Designing an antibody Fv against a TfoX/Sxy family protein

A surface rich in glutamate, lysine and arginine is comfortable in water, and a binder must replace that water with well-placed partners. This site on a TfoX/Sxy family protein from Actinomycetes posed that problem: its helices and short loop mixed both charges with only small nonpolar patches. All structures and binding outcomes here were computed, and none was measured.

Target sequence: MGDDTADRIRAMLPVPWREKAMFGGLSFMVDDKMLLNVRRGGDLLVRVDPERSEKLVAEHGVAVAEMGAGRSMGPSWLTVPAEQFAGDEQLRVWLDEALAFNRQAVAHPRRRR

Starting Fv: VH: EVQLQQSGAELVKPGASVKLSCTASGFTITIISVHWVKQRPEKGLEWIGRINAGLGRIKYDPKFQDKATITADTSSNTAYLQLSSLTSEDTAVYYCAGFYRYSLIYWGQGTTLTVSS VL: DIQMTQSPASLSASVGETVTITCRASGNIRNDLAWYQQKQGKSPQLLVYNANNLADGVPSRFSGSGSGTQYSLKINSLQPEDFGSYYCQHDYKYPYTFGGGTKLEIK

The predicted pose of the binder on its target:
Amino acid sequence: MGDDTADRIRAMLPVPWREKAMFGGLSFMVDDKMLLNVRRGGDLLVRVDPERSEKLVAEHGVAVAEMGAGRSMGPSWLTVPAEQFAGDEQLRVWLDEALAFNRQAVAHPRRRR
Amino acid sequence: EVQLQQSGAELVKPGASVKLSCTASGFTITIISVHWVKQRPEKGLEWIGRINAGLGRIKYDPKFQDKATITADTSSNTAYLQLSSLTSEDTAVYYCAGFYRYSLIYWGQGTTLTVSS
Amino acid sequence: DIQMTQSPASLSASVGETVTITCRASGNIRNDLAWYQQKQGKSPQLLVYNANNLADGVPSRFSGSGSGTQYSLKINSLQPEDFGSYYCQHDYKYPYTFGGGTKLEIK
């Protein structure tokens, strides 16, 4: 289930990426920034433009992701259940939103190493 | 294939209420939002509101919040538009449309409502 | 609420001509703009989404452009089947208002 999702993303991404095991799932990194994470349970964690978050939540029936204790991760972080990307045309929407934000997002500051 | 099938034409008297339906096939209504649009010949297209049936979230244009009630029934894969206290201003064609992927790509065939004394 | 001002309200042109229809938003809609064609007696059909992307099956003589508050639909080399009404709609923030429409008549 998660393996099938990762394979679909690998086939569809139009840009170079790297993969990292993170948060108990598989993160796709583009330009050293997290694009999305394929969660162990089959959901996606998708990083989107925070100004588009309300629209995406409302039109697609998805939710802002939560940290432990029910705290919000903020409007950039959406949990997308498997039924919202069951078709490749649906998955393309989430890849497009994530890629659009990735181009404008600031990379996480890291110390030199 | 994705389709939105709307209920048939209605002829009703002023003061009554009417409930129009929009049934989806080819997908479950919970993965899109269903929007309602009013069209009178002299007024063009007017956005009424929308529902995401999966979350039960509804939004209305304020102009319609006292006129329209949007609901959905996931077991029948159907969205509804109820119009109350009908007047001649409510005579129009009413469309449902599905927001899928990036925009309102799927449109029903429209329901003609005539309010006549 | 964001209002859409569409112009012209009506337009006559000959087959083979190029026409442009415009929409102005009362606030920045960040390219969340769709164009629809409605032929008489039919439902609207999506032509353009996100300001400049053609919907599937739409002929390449149609194009959308613009940003911020100013948007245009251009139709190159008009064909007889292009007559009808055209509407813009923003889908940036609720309510998703439409422009007033443009009736295109072919001479």

Numbering is sequential along each chain. Binder residues are marked VH or VL, and unmarked residues belong to the target.

Step 1 combined VH L55K, VH F99Y, VH I105A and VL N31G, and the modelled variant was seemingly a much weaker binder than the start. VH L55 in CDR-H2 had rested against V57 and G61, whereas lysine kept only G61. VH F99 in CDR-H3 had lain against K55 and E59, whereas tyrosine kept only E59. The other two positions had no steady contact before or after. VH R50 engaged A58 and E59, but VH N52 lost its hydrogen bond to the A58 backbone. No single mutation could be blamed.

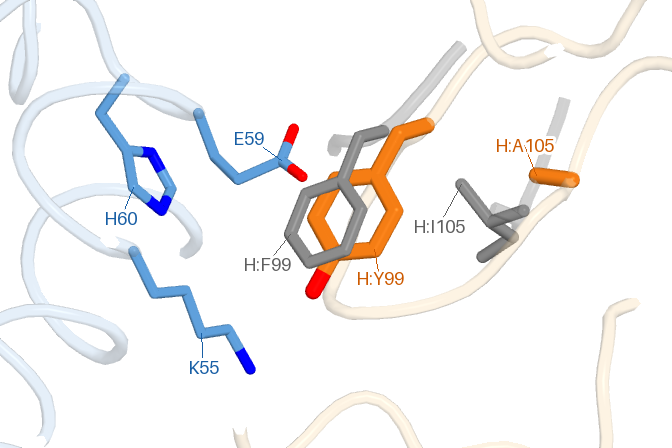
VH F99Y and VH I105A with target K55, E59 and H60, showing old side chains in gray, new ones in orange and target residues in blue. Throughout, dashed lines are the polar contacts of just the one model drawn; some don't hold up in repeat predictions, and the text doesn't count them.

Carrying VH S33G in step 2, the binder formed a far weaker predicted interaction than the start. This CDR-H1 serine had touched E59 and hydrogen-bonded to it, and the variant could not be placed reliably on the target. Removing the hydroxyl probably deprived a partly buried carboxylate of a partner.

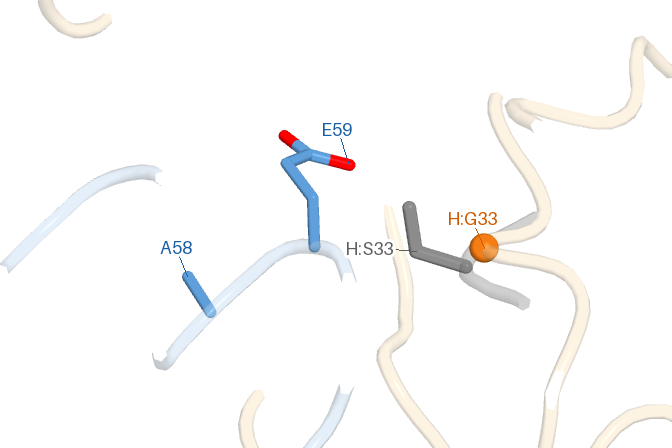
VH S33G, laid onto the earlier design's pose, with target A58 and E59.

Step 3 introduced VH I31Q, VH I32R, VH F99N and VH Y102H, which together lowered affinity in silico. In CDR-H1, VH Q31 lost the isoleucine's contact with Q84, and VH R32 found no partner. In CDR-H3, VH N99 hydrogen-bonded to E59 in place of the ring's packing, while VH H102 lay against H60, giving up the tyrosine's contacts with V93 and D96. The binder shifted, and its new contacts apparently did not repay those lost.

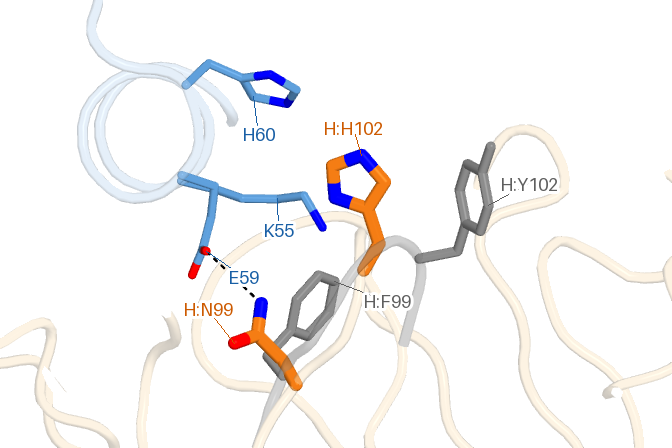
VH Y102H and VH F99N with target K55, E59 and H60, the old binder laid onto the new pose.

In step 4, the predicted consequence of VH R50Y was greatly weakened binding. The CDR-H2 arginine had only grazed A58 and E59. Tyrosine settled against A58, but the binder moved, losing the packing of VH I31 on Q84, VH S33 on E59 and VH Y100 on Q90. A rigid ring may have fitted poorly where a flexible positive side chain had complemented E59.

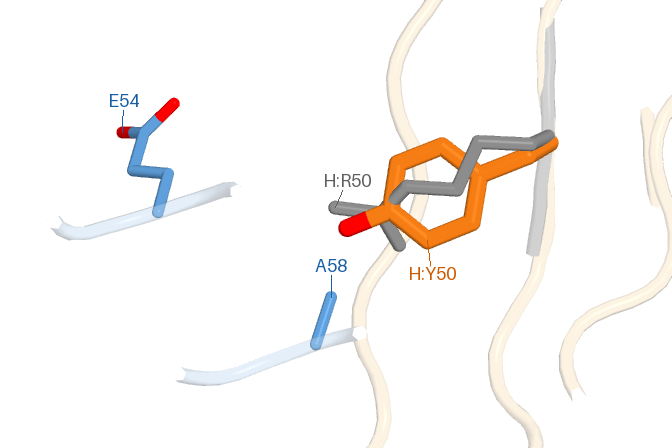
VH R50Y with target E54 and A58, the old binder laid onto the new pose.

After VH F99Y alone in step 5, computed affinity was lower than at the start. The ring stayed against E59 and its new hydroxyl bonded to K55, but the pose shifted and VH S33 no longer packed against E59. Accommodating the hydroxyl seemingly cost more than its hydrogen bond returned.

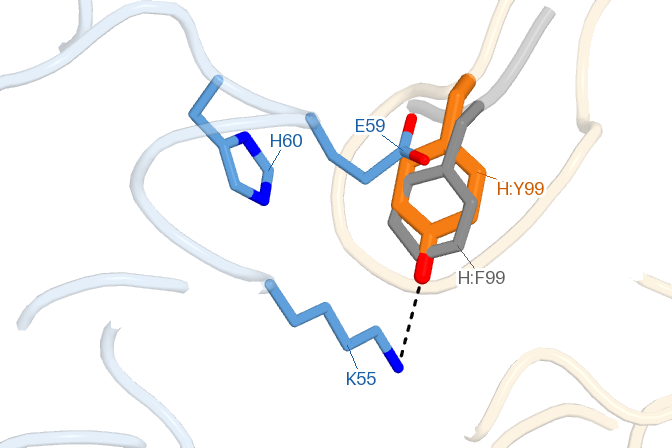
VH F99Y with target K55, E59 and H60.

The step 6 variant, with VH T30Y, VH R57I, VL D91Y and VL Y96N, was modelled as a much weaker binder. The original VH residues had only brushed Q84 and V57, respectively. In CDR-L3, however, VL D91 had formed a salt bridge with K55, and VL Y96 had hydrogen-bonded to E59. No dependable pose emerged. Losing these polar partners was a plausible cause, though neither mutation was tested alone.

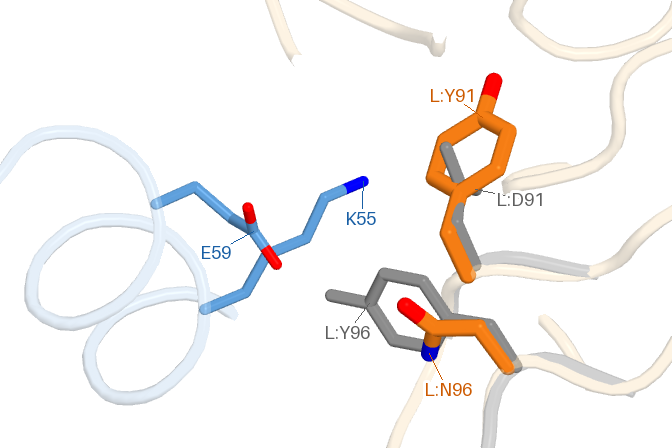
VL D91Y and VL Y96N, laid onto the earlier design's pose, with target K55 and E59.

With VL Y94L in step 7, the predicted interaction roughly matched that of the start, which remained the best design so far. The CDR-L3 tyrosine had touched A58 and hydrogen-bonded to E59, while leucine made no lasting contact. VH R50 gained a salt bridge with E59, which may have compensated.

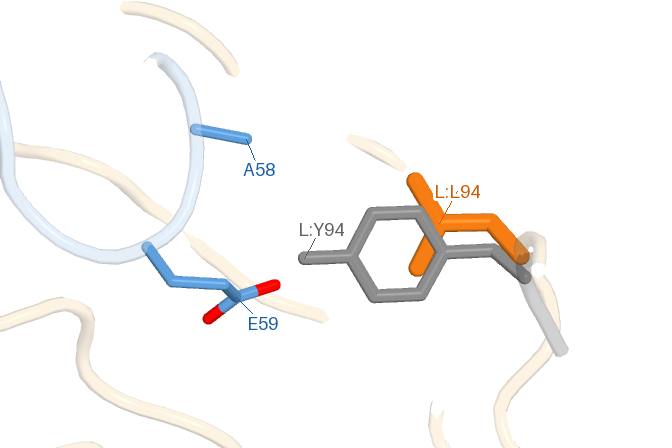
VL Y94L with target A58 and E59.

In step 8, VH F99L sharply lowered affinity in silico. Phenylalanine had packed against K55 and E59, and with leucine the complex was too uncertain to interpret. Hydrophobicity alone thus appeared insufficient. Together with the tyrosine result, this suggested that a flat, unsubstituted ring best fitted the aliphatic stems of those charged residues.

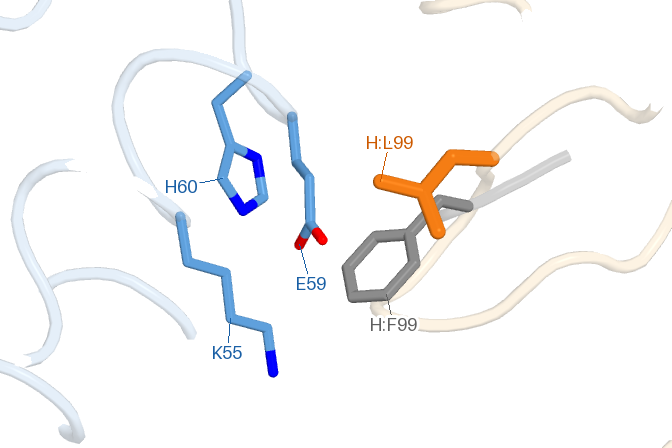
VH F99L with target K55, E59 and H60.

Step 9 isolated VH Y102H, and the expected consequence was much weaker binding. Tyrosine had covered V93 and hydrogen-bonded to D96. Histidine held neither, perhaps because it is shorter and more polar, and VH I31 also lost its contact with Q84. The start was still the best design so far.

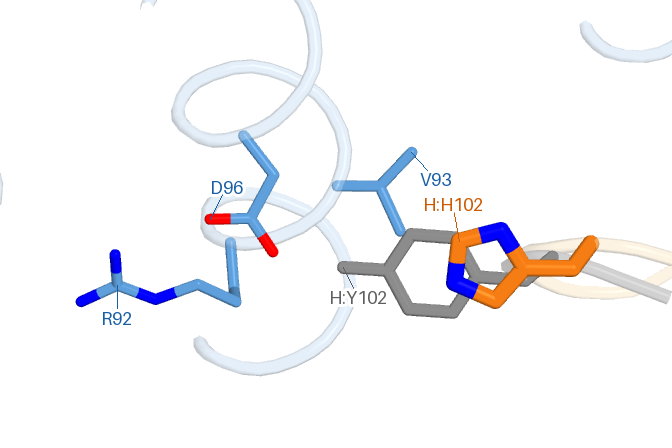
VH Y102H with target R92, V93 and D96.

After VH G54A, VH L55F, VH S103G and VH I105V in step 10, predicted affinity was higher, and all four were carried forward. In CDR-H2, VH F55 lay on G61 and V62, where leucine had met V57 and G61, and VH A54 just reached G61. VH N52 gained hydrogen bonds to the backbone of V57 and H60, and the VH T30 backbone bonded to Q84 as VH I31 lost its packing there. The two CDR-H3 positions had no steady target contact before or after. A broad ring may suit a loop left open by glycine, but the credit belonged to the group.

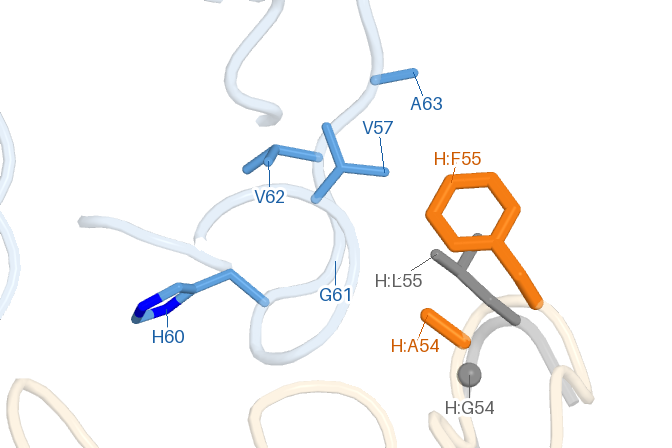
VH L55F and VH G54A with target V57, H60, G61, V62 and A63.

Step 11 added VL Y94G, and the modelled variant was seemingly a stronger binder, becoming the best design so far. Glycine gave up the tyrosine's hydrogen bond to E59 and made no contact itself. Elsewhere, VH R57 packed against V57 and bonded to the V62 backbone, while VL K93 replaced VL R30 as the salt-bridge partner of E51. Since leucine had been neutral, albeit in the starting design, extra room or flexibility may have let the loops settle.

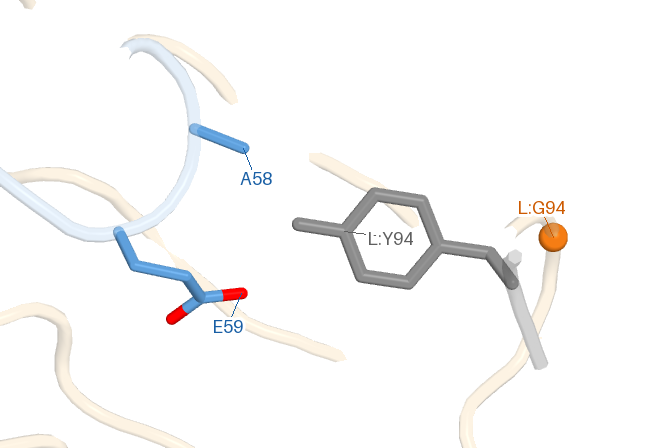
VL Y94G with target A58 and E59.

Carrying VH S33H, VH F55L, VH Y102F and VL D32N in step 12, the binder had a far weaker predicted interaction than the step 11 design. These mutations removed the hydroxyls that had bonded to E59 and D96, the ring over G61, V62 and A63, and the CDR-L1 charge paired with R52 and K55. The variant had no trustworthy pose, and this step could not separate the effects.

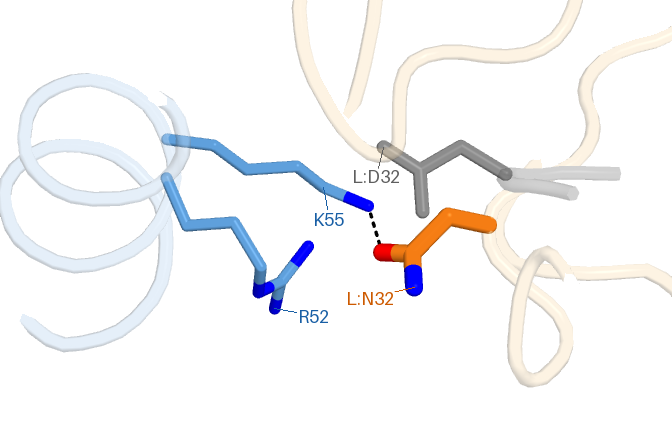
VL D32N with target R52 and K55.

In step 13, VH N52L greatly reduced affinity in silico. The CDR-H2 asparagine had hydrogen-bonded to the backbone of V57, A58 and H60. Leucine, similar in size but lacking the amide, made no stable contact, and packing by the nearby VH F55 and VH R57 receded. The target's exposed backbone probably needed a polar partner.

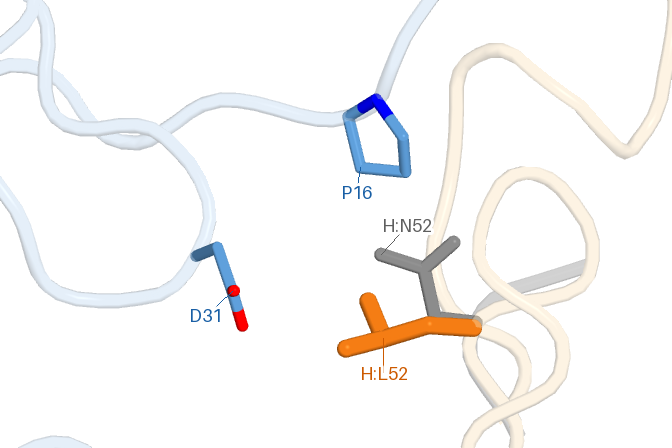
VH N52L with target P16 and D31, the old binder laid onto the new pose.

Step 14 made VL D32N alone, with severely weakened binding as the computed result. Aspartate had formed salt bridges with R52 and K55, and its neutral counterpart gave no reliable placement. Because asparagine nearly preserves the shape, charge was the likely requirement. This mutation could by itself have accounted for step 12, leaving the other three there unresolved.

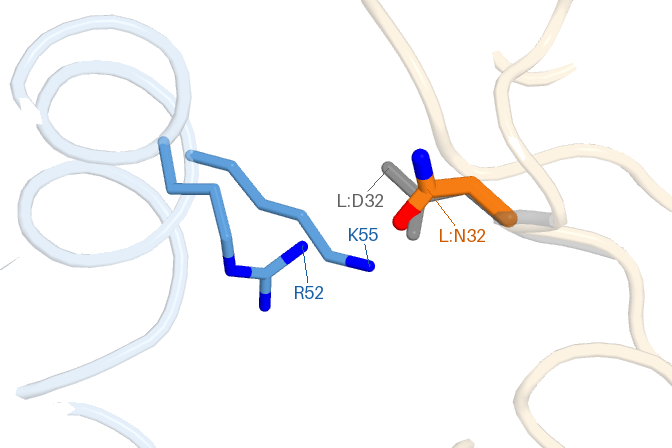
VL D32N, laid onto the earlier design's pose, with target R52 and K55.

After VH I31H, VH S33R, VH F99K and VL Y96H in step 15, expected affinity was far lower. VH I31 had only skimmed E83, Q84 and Q90, but the other three residues had all packed around E59. The variant's pose was uncertain. Although positive charges might seem natural partners for glutamate, these long side chains may have disrupted a closely fitted pocket.

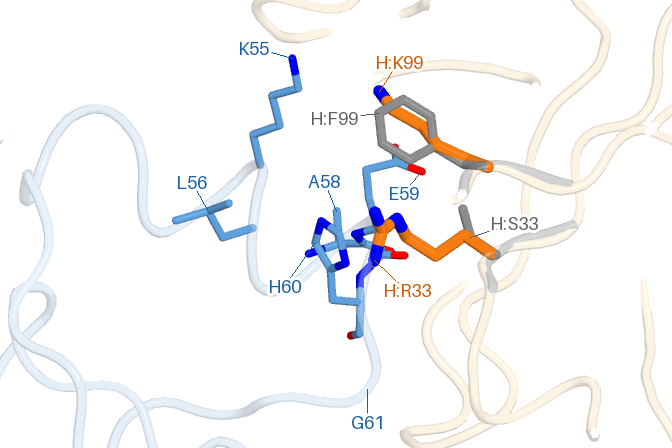
VH S33R and VH F99K, laid onto the earlier design's pose, with target K55, A58, E59 and H60.

The VL N50G variant of step 16 was modelled as binding about as well as the best design so far, and was not kept. The CDR-L2 asparagine had lightly touched K55, and glycine made no contact. VH Y102 also lost V93 and D96, and VL K93 lost E51, so the contacts did not explain the unchanged outcome.

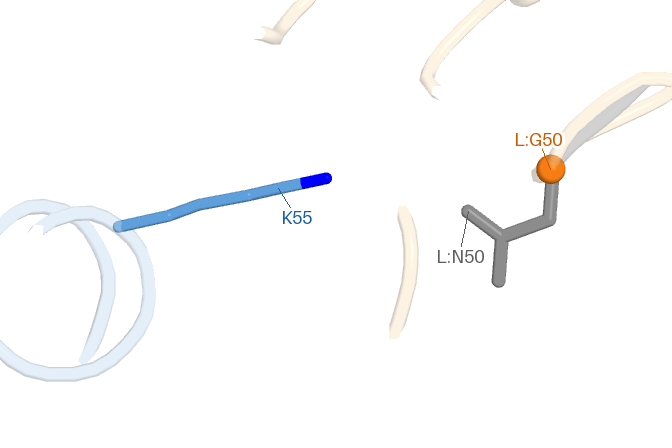
VL N50G with target K55.

The best design overall came from step 11 and was predicted to bind far better than the start. It carried VH G54A, VH L55F, VH S103G, VH I105V and VL Y94G.

Final Fv: VH: EVQLQQSGAELVKPGASVKLSCTASGFTITIISVHWVKQRPEKGLEWIGRINAAFGRIKYDPKFQDKATITADTSSNTAYLQLSSLTSEDTAVYYCAGFYRYGLVYWGQGTTLTVSS VL: DIQMTQSPASLSASVGETVTITCRASGNIRNDLAWYQQKQGKSPQLLVYNANNLADGVPSRFSGSGSGTQYSLKINSLQPEDFGSYYCQHDYKGPYTFGGGTKLEIK

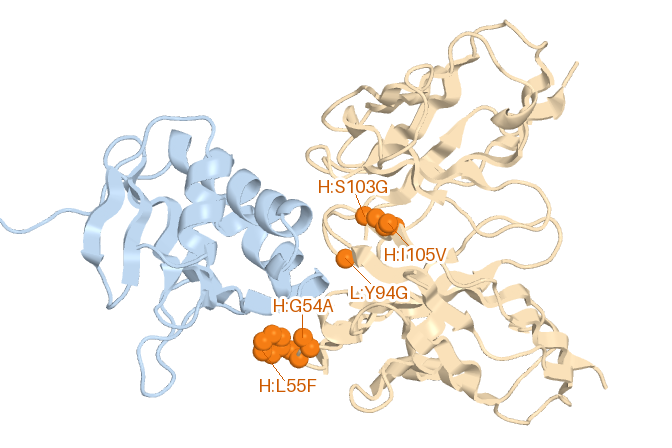
The final complex, with the target in pale blue, the binder in pale orange and side chains that differ from the start as orange spheres.

The predictions favored a close-fitting pocket around E59, with hydrogen bonds from VH S33, VH H35 and VL Y96, positive charge from VH R50 and a plain aromatic ring at VH F99. Beside it, they favored carboxylates facing the basic residues: VL D32 against R52 and K55 and, on less direct evidence, VL D91 against K55. The stretch from V57 to A63 suited an amide at VH N52 for its backbone, with VH F55 and VH R57 packed alongside. Tyrosine was preferred to histidine at VH 102, facing V93 and D96, while glycine was preferred to tyrosine at VL 94. The changes to avoid, by these predictions, were neutralizing VL D32, stripping the polar group from VH S33 or VH N52, putting tyrosine at VH 50, and trading VH F99 for leucine or tyrosine.